Redesigning a minibinder against a Lentisphaerota response regulator

The site on this DNA-binding response regulator from Lentisphaerota poses a problem of mixed chemistry. Its helices expose valine, isoleucine and leucine, while neighbouring loops carry histidine, glutamine and charged residues. A binder has to cover the oily surface without stranding polar groups away from water or hydrogen-bond partners.

Target sequence, possibly a single domain: MKQITVLLADDHLVIRKGFRSLLETGGDFKVVGEAANGLQAVELALKLRPAVVVMDLSMPKLNGMEAARRILQQAAPPKVLILSAYDDDAYIEQAISLGASGYLIKQNSLDILSTAITEVYNGGSFYSPSIDKRLRDRQKGAPRQTHRSSRSGRKWKTDIHLT

Starting minibinder, 83 residues: MSEEERKKAGTIKRRLKKSIERLRKAKSDAPDKEKILKRRLNIANLIQDFLDNYLKNGIVSEEEIKDLEFMIFLVDEQGKKKQ

Computed backbone of the complex, before any changes:
Amino acid sequence: MKQITVLLADDHLVIRKGFRSLLETGGDFKVVGEAANGLQAVELALKLRPAVVVMDLSMPKLNGMEAARRILQQAAPPKVLILSAYDDDAYIEQAISLGASGYLIKQNSLDILSTAITEVYNGGSFYSPSIDKRLRDRQKGAPRQTHRSSRSGRKWKTDIHLT
Amino acid sequence: MSEEERKKAGTIKRRLKKSIERLRKAKSDAPDKEKILKRRLNIANLIQDFLDNYLKNGIVSEEEIKDLEFMIFLVDEQGKKKQ
Repeated sequence: MKQITVLLADDHLVIRKGFRSLLETGGDFKVVGEAANGLQAVELALKLRPAVVVMDLSMPKLNGMEAARRILQQAAPPKVLILSAYDDDAYIEQAISLGASGYLIKQNSLDILSTAITEVYNGGSFYSPSIDKRLRDRQKGAPRQTHRSSRSGRKWKTDIHLT
Repeated sequence: MSEEERKKAGTIKRRLKKSIERLRKAKSDAPDKEKILKRRLNIANLIQDFLDNYLKNGIVSEEEIKDLEFMIFLVDEQGKKKQ
């Protein structure tokens, strides 16, 4: 059984340990490291070479957006999945433009985090349902005839992002 | 640790006990949801271990109490979305 390797970056100990416990239940994931700040996240991503980094935005020393930017500039970088308490469009757009593979809202992430990590590991994109709805609604108003969202548009779980 | 923090920790402890009881019953009553409920129960037990160590050693900050409350909210609210 091949486990997806994950680095968790969040400066809140209880929250980070809770998500680690969630991921390690069931055997699909291995949390290979934990970072409490953005500089540590960049260092551990390089050293441990996880398949996926789950990244909080609000961290000391180096914020998560800048940490994601630096990680994504590494050779053969991990996939980066943002996990944030905030859903402002500017943060979401910045994360997408940096090449992050997903953006989850912490407040409703417990049941979808495992699916999101697997989807981005496999090369797709994943967004919390409310964010996904906002992105889809903008595509309806825009004349951009792209793949509605590249390869994840049809693979998103309907029951996760309808609300 | 302040008196306010101790009072909040007591409230958290009571809520957490109720959440664990509900999760154990739900897991027993719904074997088709065992994986999801096991994950939530594992998180609830972890929170209980943090809280027990906090009360014994008196070294939990207000920020950590807020983090405990957030994780309990996640465990309880995510269970409600399955209806």

All structures and binding effects here are model predictions, and experiments might show otherwise.

The binder presents its helices 2 and 3. Helix 2 runs past target Val14, Lys17, Leu22 and Thr25, while helix 3 meets target His12, Ile15, Lys106 and Gln107. Each variant puts substitutions into the binder and is compared with the baseline, the best design so far.

Variant 1. With p.Arg40Asp/p.Asp67Arg/p.Phe70Trp, predicted affinity falls sharply. No reliable bound structure emerges, so only the old contacts offer clues. Binder Arg40 forms a salt bridge with target Asp111, which an aspartate would probably repel. Binder Asp67 hydrogen-bonds to target His12, and Phe70 lies against target Ile15, Lys106 and Gln107, where larger replacements may not fit. The starting design remains the baseline.

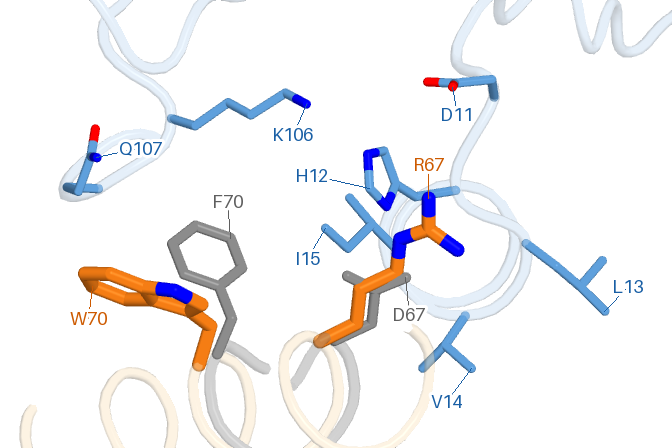
p.Asp67Arg/p.Phe70Trp laid onto the earlier pose near target His12, Ile15 and Gln107, with old side chains gray, new ones orange and target residues blue. Only one of the repeated predictions is pictured each time, with dashes for its possible hydrogen bonds; the discussion ignores those that don't recur across predictions.

Variant 2. The combination p.Leu74Trp/p.Gln78Phe/p.Lys81Ser leaves computed binding about level. Binder Leu74 touches target Gln107, whereas tryptophan reaches Gly18, Phe19 and Leu110 and hydrogen-bonds to the Lys106 backbone. Positions 78 and 81 make no lasting contact before or after. Helix 2 loses contacts with target Leu13, Leu22 and Thr25, perhaps cancelling the gain. The baseline stays.

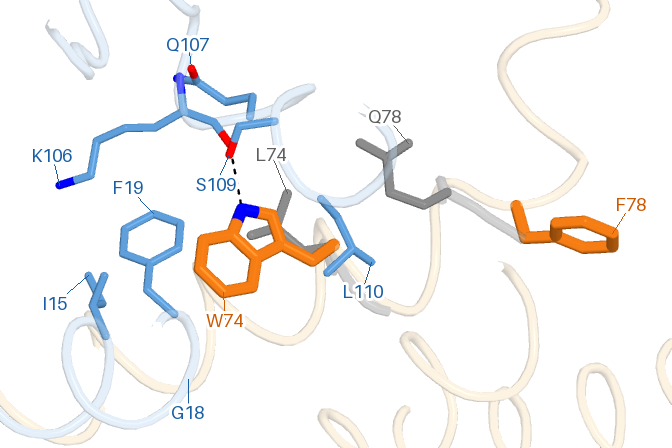
p.Leu74Trp/p.Gln78Phe with target Gly18, Phe19, Lys106 and Leu110.

Variant 3. Computed binding goes down with p.Phe50Trp/p.Phe73Trp/p.Leu74Ile, which is dropped. In the baseline, binder Phe50 covers target Leu13, Val14 and Lys17, Phe73 grazes target Gln107, and Leu74 rests against it. Bulkier rings or a differently branched chain might upset that fit, but the variant's placement is too uncertain to tell.

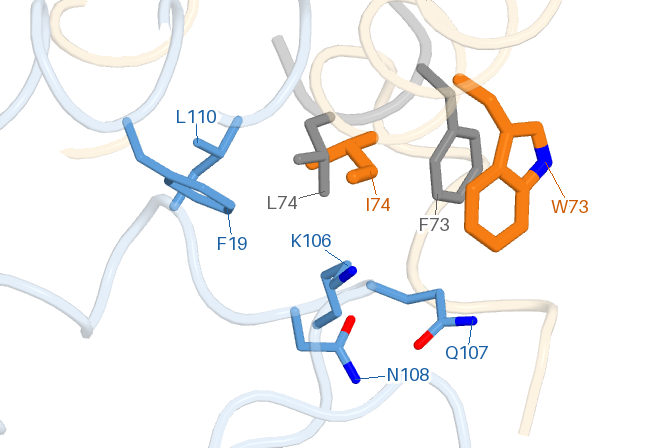
p.Leu74Ile/p.Phe73Trp beside target Lys106, Gln107 and Leu110.

Variant 4. For p.Arg39Gln/p.Arg40Tyr/p.Phe50Ile, predicted affinity rises. Binder Gln39 keeps the arginine's contact with target Thr25, adds one with Leu22 and hydrogen-bonds to the Leu22 backbone. Tyr40 trades the salt bridge to target Asp111 for contact with Leu110, while Ile50 only brushes target Val14. The new contacts plausibly outweigh those surrendered, though no substitution can be credited alone. This becomes the baseline.

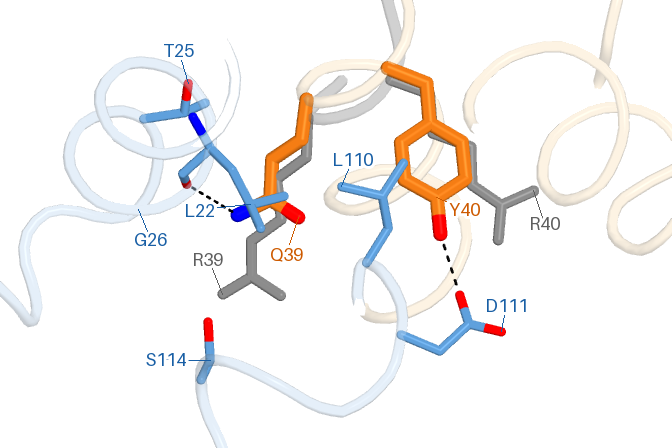
p.Arg39Gln/p.Arg40Tyr facing target Leu22, Thr25, Leu110 and Asp111.

Variant 5. The single substitution p.Tyr40Met sends computed binding up. Both side chains lie against target Leu110, so the contact itself does not explain the gain. A flexible, nonpolar methionine may mould to the leucine better than a rigid aromatic ring. Met40 is carried forward.

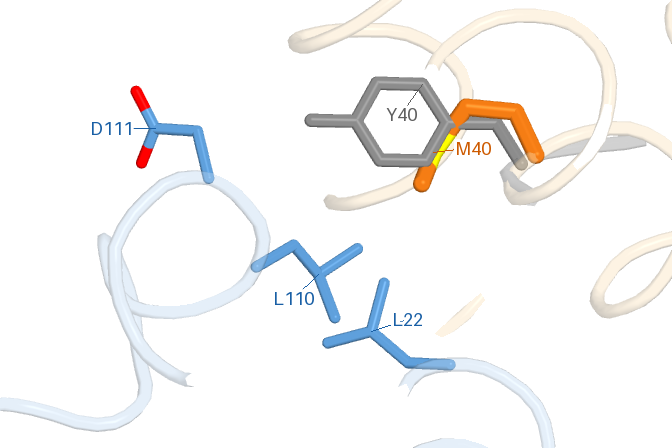
p.Tyr40Met near target Leu22, Leu110 and Asp111.

Variant 6. Introducing p.Tyr54Leu/p.Met71Val/p.Leu74Met brings a large fall in predicted affinity. The model cannot place this binder with confidence. Baseline Tyr54 skims target Leu13 and Val14, Met71 spans target Val14, Ile15 and Gly18, and Leu74 meets target Gln107 and Leu110. Glycine leaves room that a long side chain can fill, so valine may be too short at 71. The baseline is unchanged.

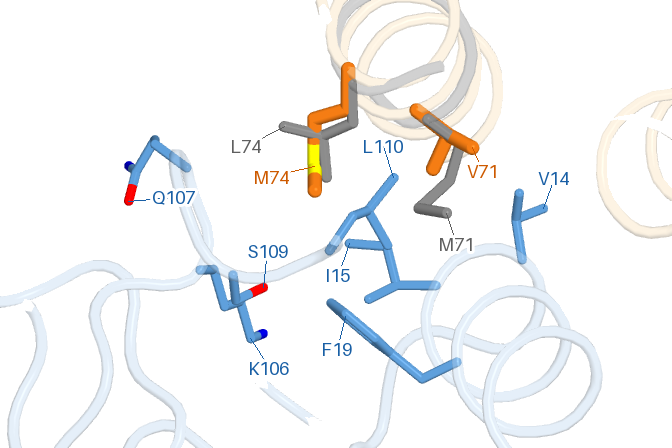
p.Leu74Met/p.Met71Val laid onto the earlier pose near target Val14, Ile15, Gln107 and Leu110.

Variant 7. Under p.Ile47Leu/p.Ile50Leu, computed binding goes up. Binder position 47 gains a light touch on target Val14, and position 50 moves from grazing Val14 and Lys17 to firm contact with Val14, although binder Met71 loses its own contact there. Leucine branches farther from the backbone than isoleucine and generally favors helices, so both reach and helix stability could contribute. The pair joins the baseline.

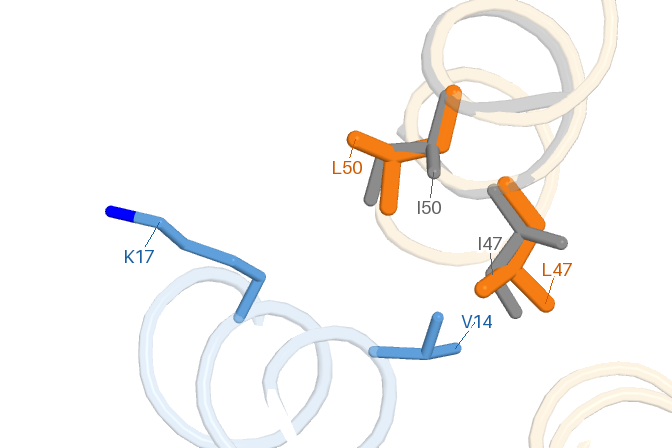
p.Ile50Leu/p.Ile47Leu by target Val14 and Lys17, with the old binder laid onto the new pose.

Variant 8. Predicted affinity rises with p.Tyr54Phe/p.Gly79Phe/p.Lys82Ile. Binder position 54 touches target Val14 with either ring, positions 79 and 82 have no persistent target contact, and binder Gln78 leaves target Leu110. These contacts do not account for the result. Removing a hydroxyl beside valine, or a flexible glycine from helix 3, might help. All three substitutions are kept.

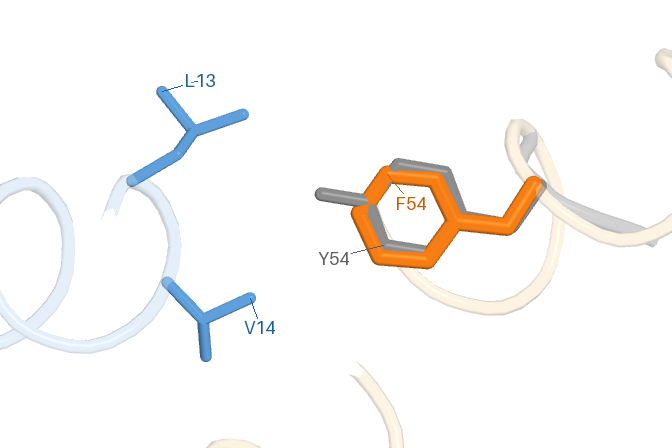
p.Tyr54Phe next to target Leu13 and Val14.

Variant 9. Next, p.Ile43Arg/p.Leu47Phe/p.Glu64Leu drives computed binding far down. There is no trustworthy complex to inspect. Baseline Ile43 sits against target Leu22, a nonpolar partner that probably suits arginine poorly, while Leu47 and Glu64 only brush target Val14. Any of the three changes could contribute, and none is retained.

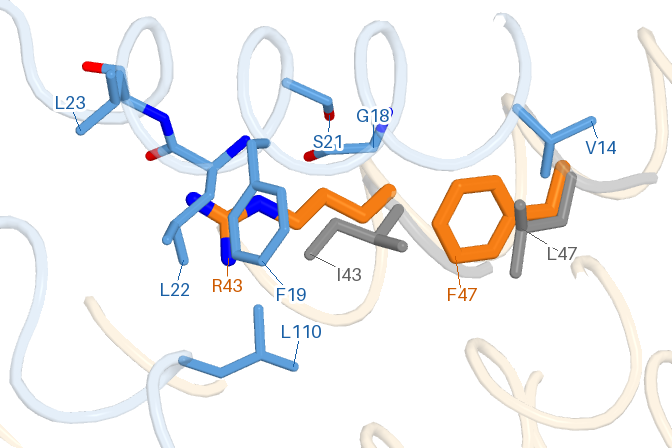
p.Ile43Arg/p.Leu47Phe laid onto the earlier pose near target Val14, Gly18 and Leu22.

Variant 10. With p.Glu64Ile/p.Leu74Ile, predicted affinity falls steeply. The binder shifts on the target, Ile74 lacks the leucine's contacts with target Gln107 and Leu110, and binder Lys81 loses a salt bridge to target Asp111. Ile64 skims target Val14 just as glutamate does. This suggests that side-chain shape matters at 74, even between isomers. The baseline holds.

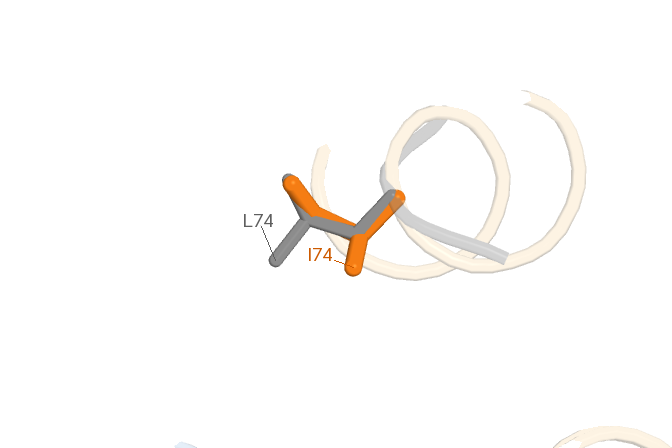
p.Leu74Ile, with the old binder laid onto the new pose and no target residue near enough to draw.

Variant 11. Computed binding hardly moves with p.Leu46Ile/p.Glu63Asp. Binder Ile46 keeps target Lys17 and adds Ser21, while binder Asn42 and Leu50 gain contacts with Ser21 and Lys17, respectively. The shorter Asp63 gives up its hydrogen bond to target His12 but also escapes the like charge of target Asp11. Gains and losses may balance, and the pair is not adopted.

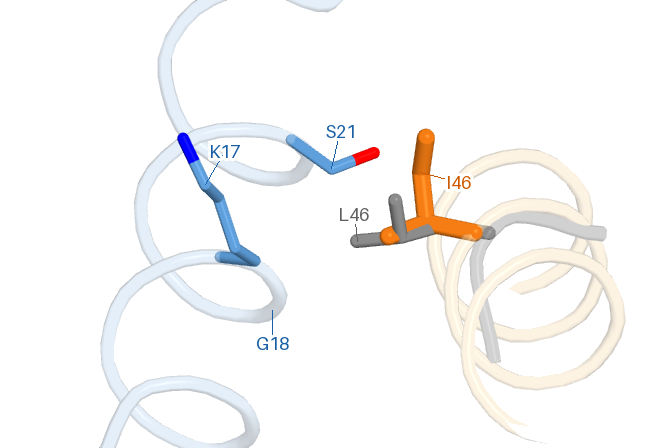
p.Leu46Ile alongside target Lys17, Gly18 and Ser21.

Variant 12. The pair p.Leu47Val/p.Glu64Trp makes predicted affinity fall a long way. Both original side chains lie at the edge of target Val14, and the variant has no dependable bound arrangement. Valine shortens one side chain while tryptophan adds bulk and removes a charge from the other, but such light contacts do not explain so large a loss. Both are discarded.

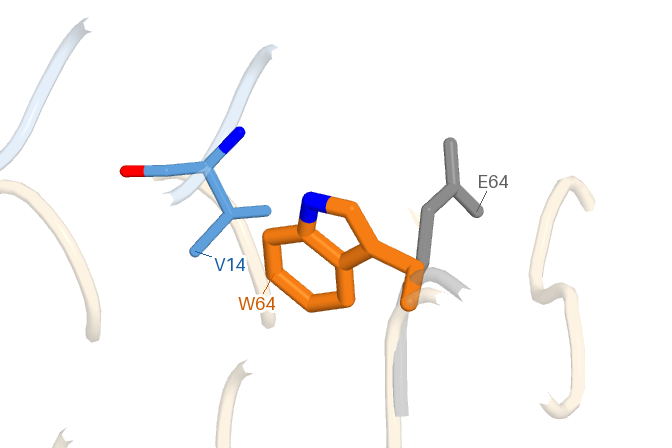
p.Glu64Trp laid onto the earlier pose near target Val14.

Variant 13. After p.Glu64Phe/p.Asp67Asn, computed binding goes down heavily. The binder's position is again unresolved. Baseline Glu64 grazes target Val14, while Asp67 hydrogen-bonds to target His12 and nestles against Val14 and Ile15. Asparagine keeps the size but not the charge, which may matter here. However, every hydrophobic replacement at 64 also accompanies a large loss, so the cause is ambiguous. The baseline stands.

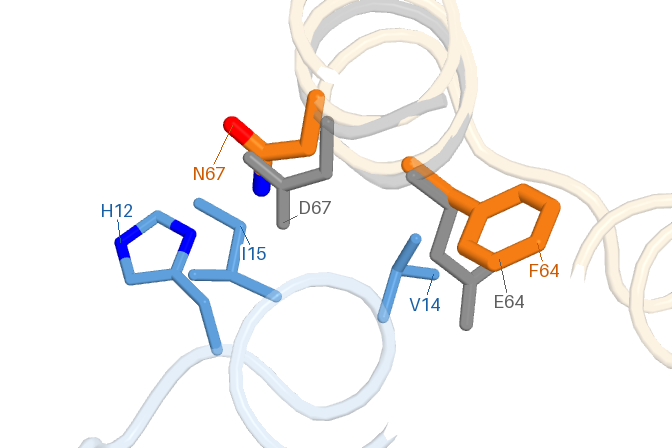
p.Asp67Asn/p.Glu64Phe laid onto the earlier pose near target His12, Val14 and Ile15.

Variant 14. For p.Leu50Ile/p.Phe70Leu/p.Leu74Val, the fall in predicted affinity is large. Binder position 50 slips from firm contact with target Val14 to skimming Val14 and Lys17. Leu70 keeps target Ile15 but misses Lys106 and Gln107, which the phenyl ring reaches, while Val74 still meets target Gln107 and Leu110. Thinner packing is a likely cause, and the variant is set aside.

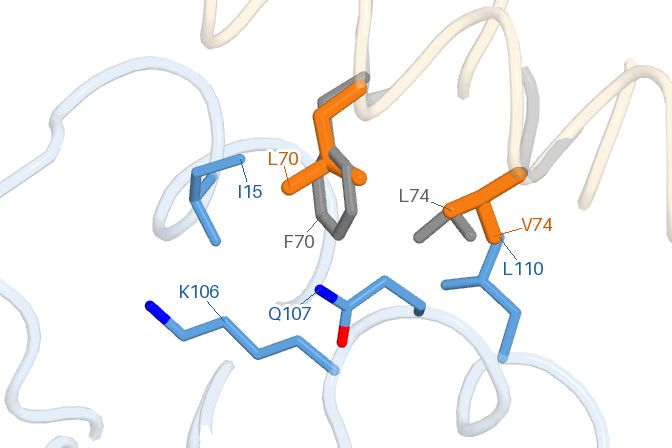
p.Phe70Leu/p.Leu74Val with target Ile15, Lys106, Gln107 and Leu110.

Variant 15. Computed binding goes down for p.Asp67Glu/p.Leu74Tyr. Binder Glu67 still touches target His12 but swaps that hydrogen bond for bonds to the Val14 and Ile15 backbone. Tyr74 keeps target Leu110 and loses Gln107. Binder Phe70 trades target Lys106 for Leu110, Met40 loses Leu110, and Glu63 is no longer close to target Asp11. The larger side chains seem to rearrange the interface without improving it, so neither is kept.

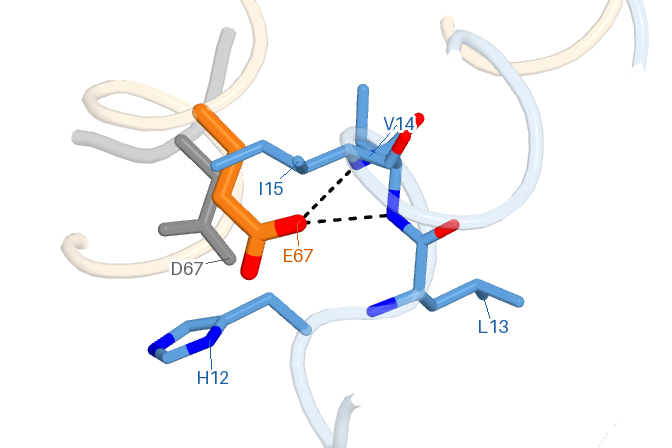
p.Asp67Glu beside target His12, Val14 and Ile15.

Variant 16. On its own, p.Leu68Phe leaves predicted affinity essentially unchanged. Either side chain contacts target Val14, while binder Leu50 switches from Val14 to target Lys17. The ring may simply redistribute the packing around the valine. Leu68 stays.

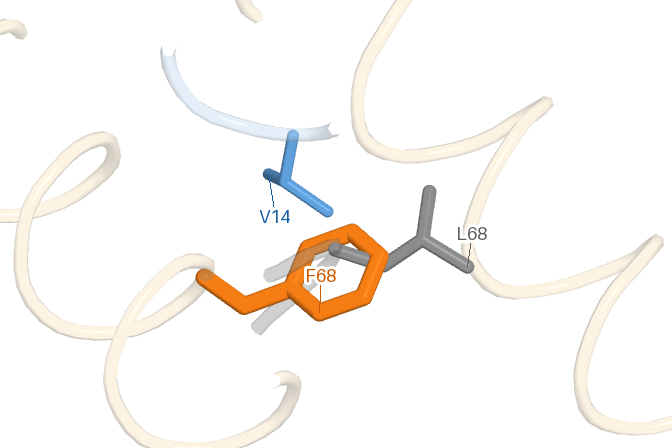
p.Leu68Phe against target Val14.

The best design is variant 8, carrying p.Arg39Gln/p.Arg40Met/p.Ile47Leu/p.Phe50Leu/p.Tyr54Phe/p.Gly79Phe/p.Lys82Ile relative to the start. Its predicted affinity is far higher than the starting design's, and its interface is modelled with confidence.

Final sequence: MSEEERKKAGTIKRRLKKSIERLRKAKSDAPDKEKILKQMLNIANLLQDLLDNFLKNGIVSEEEIKDLEFMIFLVDEQFKKIQ

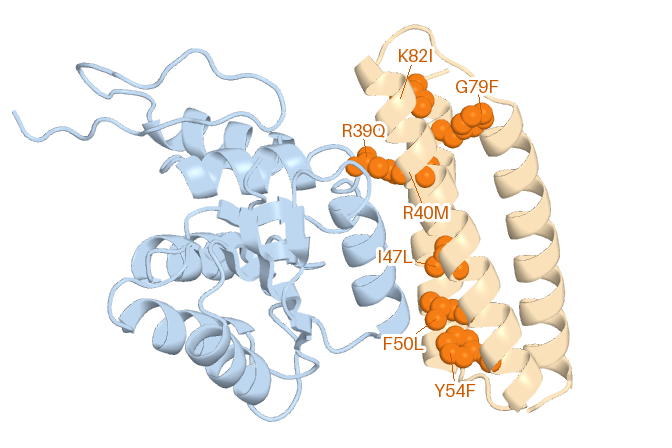
The whole final complex, with the target pale blue, the binder pale orange and side chains that differ from the start as orange spheres.

Against this target, the predictions favor well-fitted nonpolar side chains with polar contacts at the margins. Binder Leu50, Phe54 and Leu68 surround target Val14, Met71 covers target Ile15 and Gly18, and Ile43 meets target Leu22. Aromatic Phe70 bridges target Ile15, Lys106 and Gln107. Facing target Leu110, methionine is preferred to tyrosine at 40, the only gain traced to a single substitution, and leucine serves at 74, where tryptophan appears tolerated. At the margins, binder Gln39 hydrogen-bonds to the target Leu22 backbone, Asn42 to Thr25 and Asp67 to His12, while binder Lys35 and Lys81 pair with target Asp28 and Asp111.

The predictions argue against replacing binder Asp67, Phe70 or Met71, putting a charge at 43, making 64 hydrophobic, or using isoleucine or valine at 74. Each of these changes appears only alongside others, so the cautions are inferences rather than isolated effects.